The target is RNA polymerase subunit sigma-24 from Bacteroidota.

Target sequence: MNYNSANRLSDKQLVERVLRGDHHAFGLIVKDTQKLVGQIVGRMISHAEDRKDIIQDVYLKTFKHLSGFRHAAKLSTWIGNIAYNTCINFLKRRRLRVVGDEGFPEAAAHDYDGGTEALIEGRELAGIIAARIEELPPLYKMLLVLFHQEGLSYSDIGQITSLPEGTIKSYLFRARKQLKESVLMQYKKDEL

Starting minibinder sequence: MTEKEKMQIIVAALKKLVFIVLIALQIMLESSSDEEKRKEIKKAISAAEDIQRKLQKIEKALL

Every structure and binding change described here is a computed prediction, not a laboratory observation.

What happens when the starting binder, the first reference, takes F to K at position 19 and Q to Y at position 56? F19, on its first helix, rests against target I133, L144, V145, H148 and Q149. Q56, on its second, grazes target Q149 and E150.

Result: The design ranks far worse and is dropped. It has no reliable predicted placement on the target. Burying lysine's charge in a largely hydrophobic patch is a plausible cause, though this design cannot separate the two mutations.

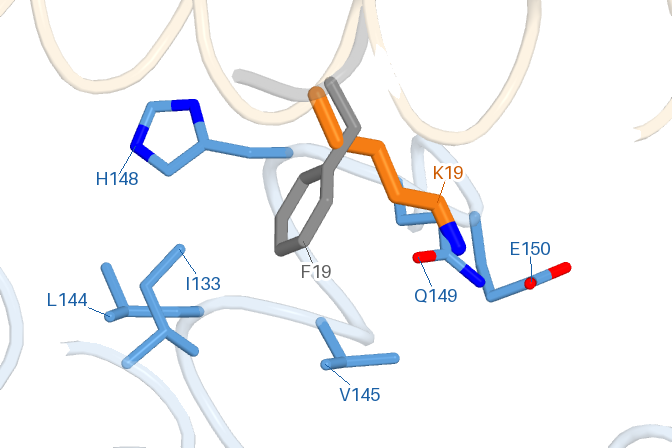
F to K at position 19, laid onto the earlier pose, with the old side chain gray, the new one orange and target I133, L144, V145, H148, Q149 and E150 blue. Only one of the repeated predictions is pictured each time, with dashes for its possible hydrogen bonds; the text counts only contacts that most of the models share.

How does E to K at position 30 fare? This first-helix glutamate lies against target F173 and forms a salt bridge with R176.

Result: The mutation is predicted to be harmful, so E30 stays. The binding arrangement becomes uncertain, probably because reversing the charge turns an attraction to target R176 into repulsion.

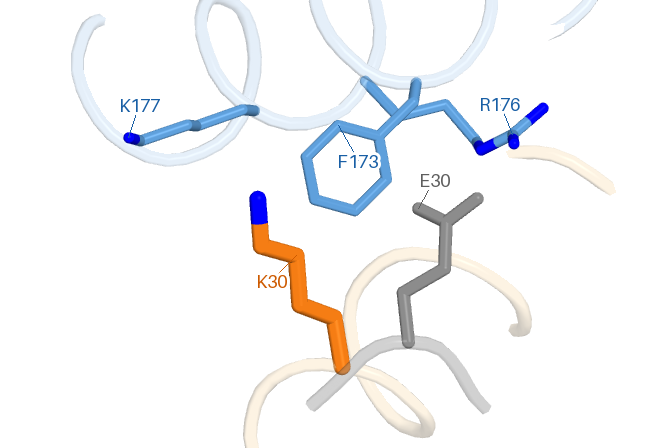
E to K at position 30, with target F173, R176 and K177.

What does A to D at position 12 do? The alanine, on the first helix, has no consistent contact with the target.

Result: The predicted effect is positive, and this design becomes the reference. D12 has no consistent partner here either, although binder L22 now meets target H148. The contacts offer no direct explanation for the gain.

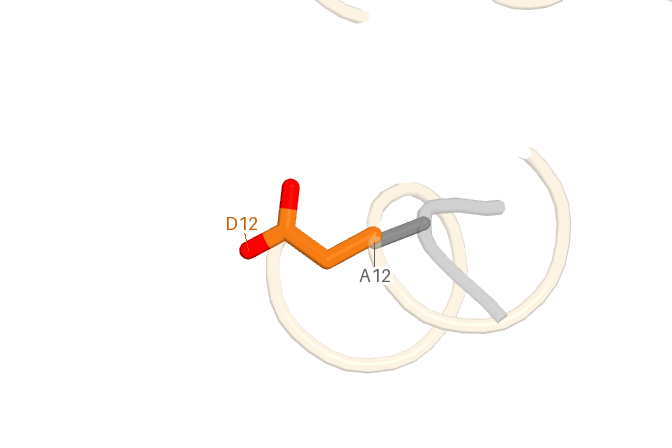
A to D at position 12, with no target residue near enough to draw.

What about F to K at position 19 by itself? In the reference, the ring still lies against target I133, L144, V145, H148 and Q149.

Result: The design is predicted to bind far more weakly and is discarded. Again no dependable pose emerges, so the lysine is enough to do the damage without any change at position 56. Its charge would probably lose contact with water beside the target's hydrophobic side chains and get little in return.

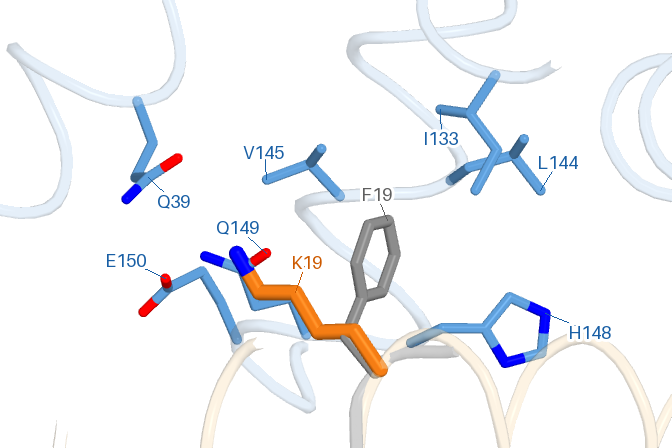
F to K at position 19, laid onto the earlier pose, among target residues including I133, L144, V145, H148 and Q149.

What comes of pairing Q to R at position 26 with E to Q at position 59? Q26, on the first helix, leans on target H148 and R176, while E59, on the second, makes a salt bridge with target K35.

Result: The pair is predicted to be very damaging, and the reference stands. The binder cannot be placed with confidence. An arginine may repel target R176, and a neutral glutamine cannot keep the salt bridge to K35; either or both could be responsible.

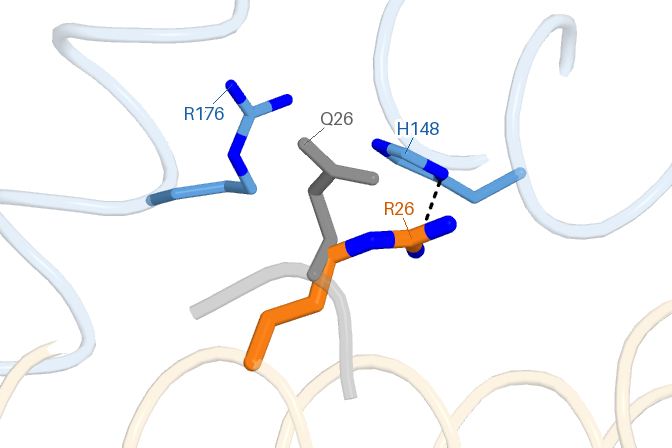
Q to R at position 26, with target H148 and R176.

What is the effect of L to K at position 22? This first-helix leucine touches target H148.

Result: The mutation is predicted to be tolerated, with no clear gain, so L22 remains. The lysine forms a hydrogen bond to the backbone of target H148, which may roughly make up for the leucine's packing.

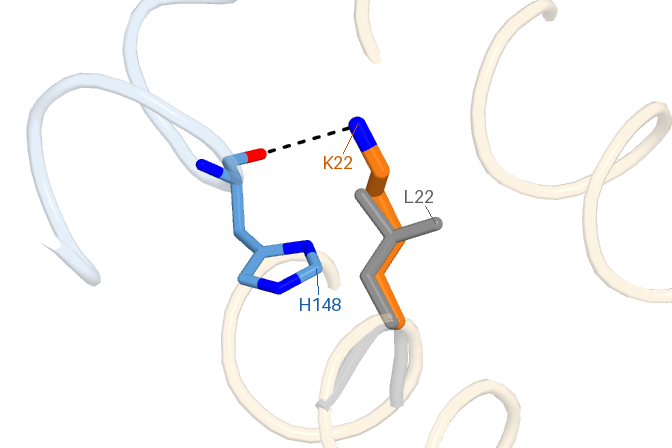
L to K at position 22, with target H148.

How does the binder respond to K to W at position 15? The lysine, on the first helix, sits near another positive charge, target K35.

Result: This design ranks worse and is set aside. The tryptophan settles against target Q149 and removes the like-charge pairing, so the contacts do not account for the loss. Perhaps a flexible, charged side chain suits these polar surroundings better than a bulky ring.

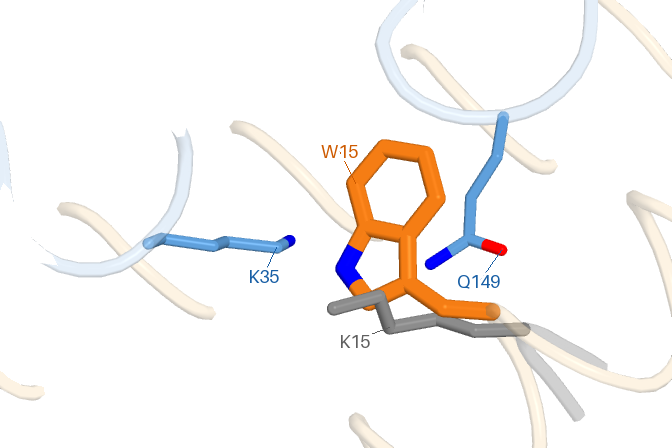
K to W at position 15, with target K35 and Q149.

What if A to V at position 24 comes with S to D at position 31? Both are on the first helix, where A24 has no regular target partner and S31 makes a hydrogen bond to target K180.

Result: Together they are predicted to be advantageous, and both join D12 in the new reference. D31 forms a salt bridge with target K180, while V24 brushes target I129. The charge pairing looks the likelier contributor, but neither mutation is tested alone.

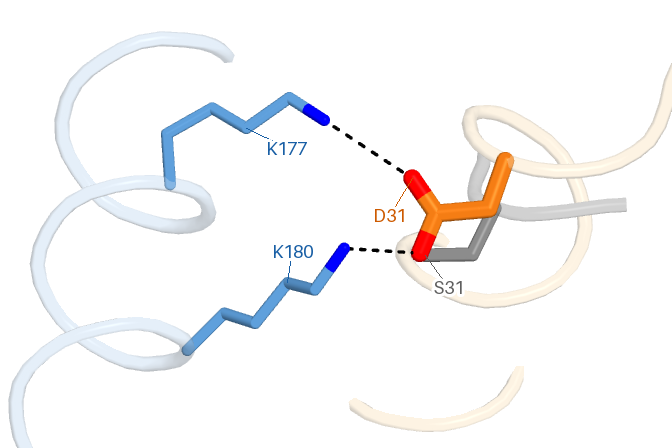
S to D at position 31, with target K177 and K180.

Where does I to A at position 27 lead? This first-helix isoleucine nestles against target R176 and K180.

Result: The predicted effect is strongly negative, and I27 is retained. The alanine hardly reaches target R176, and a new contact between binder I23 and target L144 does not compensate. Arginine and lysine have long hydrocarbon stems beneath their charged tips, and it seems to take a sizeable hydrophobic side chain to cover them.

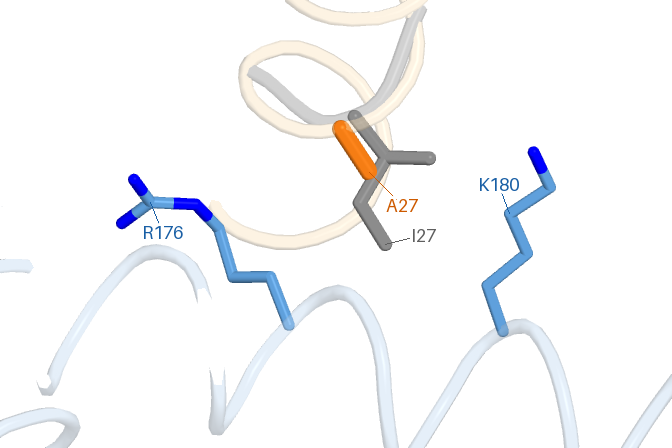
I to A at position 27, with target R176 and K180.

What follows from Q to K at position 52? From the second helix, the glutamine makes hydrogen bonds to the target backbone at H148 and Q149.

Result: The design ranks about level with the reference, which keeps Q52. The lysine still bonds to the backbone of target H148. Both side chains can donate a hydrogen bond, which may be why they serve similarly.

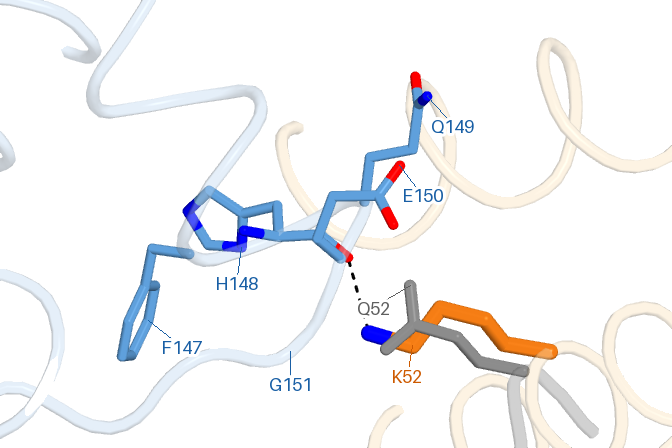
Q to K at position 52, with target F147, H148, Q149, E150 and G151.

How do F to Y at position 19 and I to Q at position 27 perform together? Binder F19 covers target I133, L144, V145, H148 and Q149, and binder I27 lies along target R176 and K180.

Result: Much weaker binding is predicted, and neither mutation is kept. No trustworthy pose is found. Both mutations add polar groups where nonpolar side chains meet the target, which could be costly, but their shares of the loss are unknown.

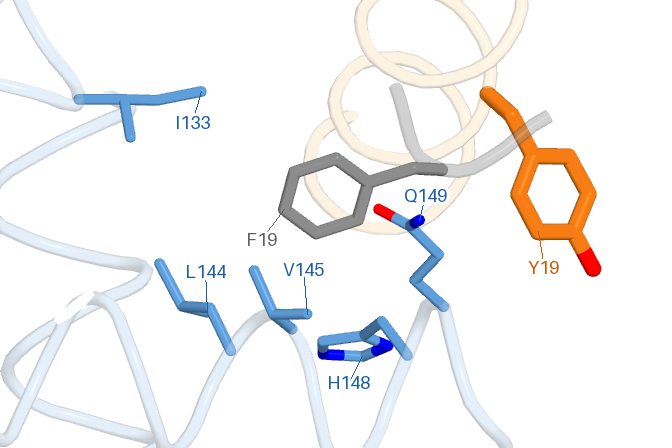
F to Y at position 19, with target I133, L144, V145, H148 and Q149.

And F to E at position 19 with Q to R at position 56? F19 occupies the same patch around target V145, and in the current reference Q56 makes a hydrogen bond to the backbone of target E150.

Result: This combination ranks far worse, leaving the reference unchanged. E19 touches target V145, H148 and Q149, with a hydrogen bond to Q149, but loses I133 and L144. R56 preserves the backbone bond, and binder K15 and I23 pick up target Q149 and L144, respectively. Partial burial of the glutamate's charge is a likely cost, though the arginine may contribute.

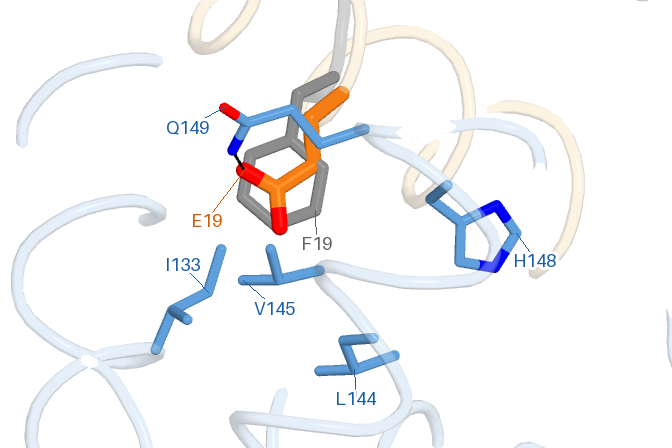
F to E at position 19, with target I133, L144, V145, H148 and Q149.

What happens with F to G at position 19? The mutation removes the side chain that contacts target I133, L144, V145, H148 and Q149.

Result: The design is predicted to bind more tightly and becomes the reference. G19 only skims target H148 and Q149, and binder E59 now lies near the like-charged target E150. These contacts do not explain the gain, and glycine usually destabilizes helices. Possibly the missing bulk lets the helix settle more comfortably without burying a polar side chain.

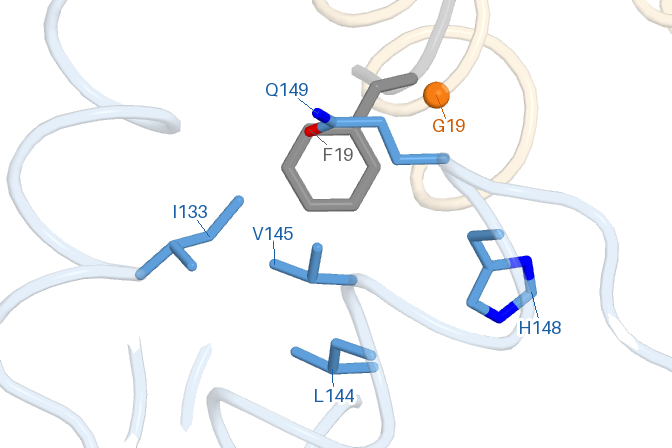
F to G at position 19, with target I133, L144, V145, H148 and Q149.

How does K to R at position 60 compare? This lysine, near the end of the second helix, makes glancing contact with target R8.

Result: The swap is predicted to be harmless but no improvement, and it is not carried forward. R60 just reaches target N7. Keeping the same charge at the fringe of the interface probably alters little.

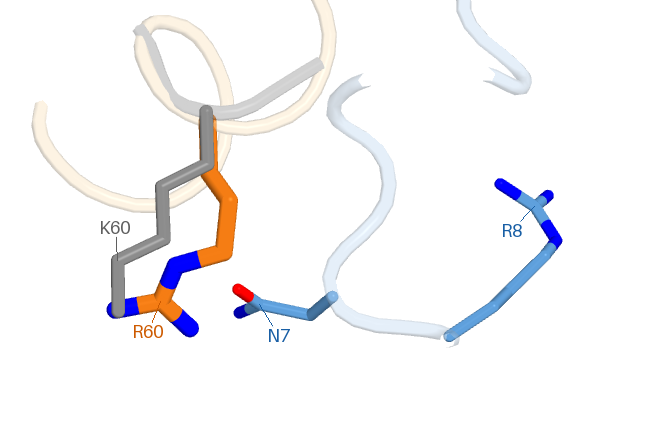
K to R at position 60, with target N7 and R8.

What does G to Q at position 19 bring? The glycine has only faint contact with target H148 and Q149.

Result: The mutation is predicted to be very harmful, so G19 stays. Q19 presses against both residues, and binder I20, L22 and I23 gain contacts with target A126, H148 and L144, respectively. Binder Q26 loses target H148, and binder K4 moves away from target K31. As with lysine and glutamate, a polar group beside the hydrophobic patch may cost more than any new contacts repay.

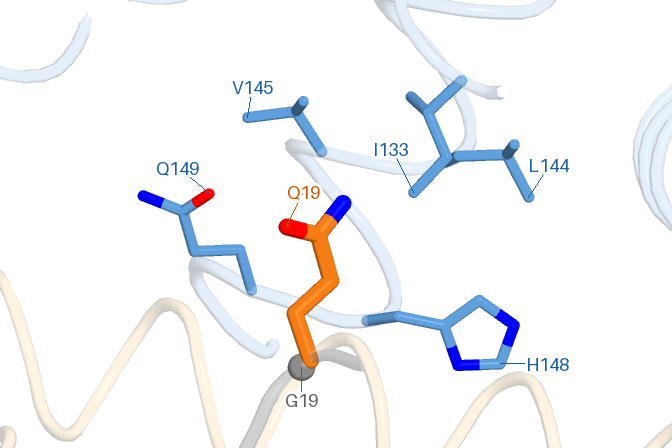
G to Q at position 19, with target I133, L144, V145, H148 and Q149.

What is the outcome of V to I at position 21? This first-helix valine makes no lasting contact with the target.

Result: The predicted effect is neutral, and the reference keeps V21. The isoleucine does not engage the target either, so its extra carbon presumably matters little.

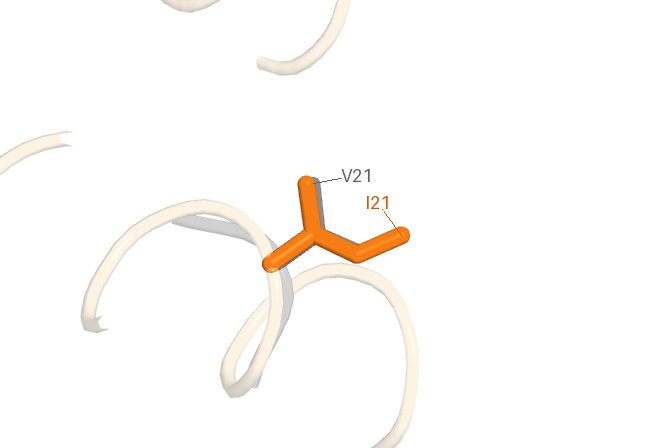
V to I at position 21, with no target residue near enough to draw.

The best design overall ranks far better than the start. It carries A to D at position 12, F to G at position 19, A to V at position 24 and S to D at position 31. Its interface is predicted with confidence, and here binder D12 forms a salt bridge with target K35 that was absent when the mutation was introduced.

Final sequence: MTEKEKMQIIVDALKKLVGIVLIVLQIMLEDSSDEEKRKEIKKAISAAEDIQRKLQKIEKALL

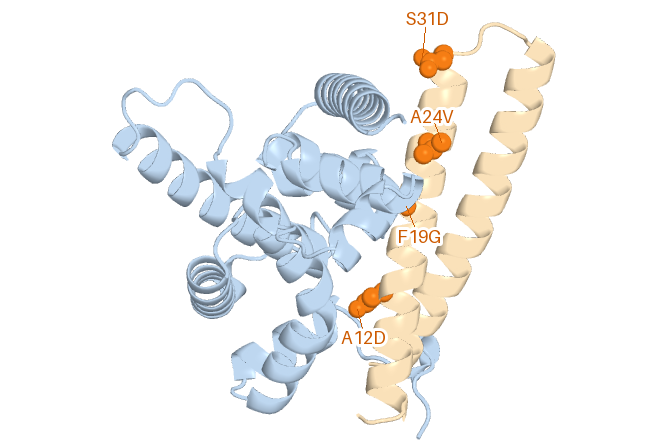
The final complex, with the target pale blue, the binder pale orange and side chains that differ from the start as orange spheres.

What does this target want from a binder? The predictions favor a hydrophobic strip on the first helix, with I20 against target I129, I23 against H148 and a bulky I27 against R176 and K180. Of these, only position 27 is tested, and shrinking it is very costly. At position 19, glycine ranks best, ahead of phenylalanine despite the ring's broader contact.

Around that strip, the predictions favor complementary charges: binder E30 with target R176, D31 with K180, D12 and E59 with K35, and K15 with E150. Binder Q26 lies against target H148 and R176, while hydrogen-bond donors at binder positions 52 and 56 engage the target backbone from H148 to E150. The mutations tried at binder positions 21, 22, 52 and 60 make little difference.

The predictions disfavor charged or polar side chains at binder position 19, a positive charge at 30, alanine at 27, tryptophan at 15, and arginine at 26 combined with loss of the acid at 59.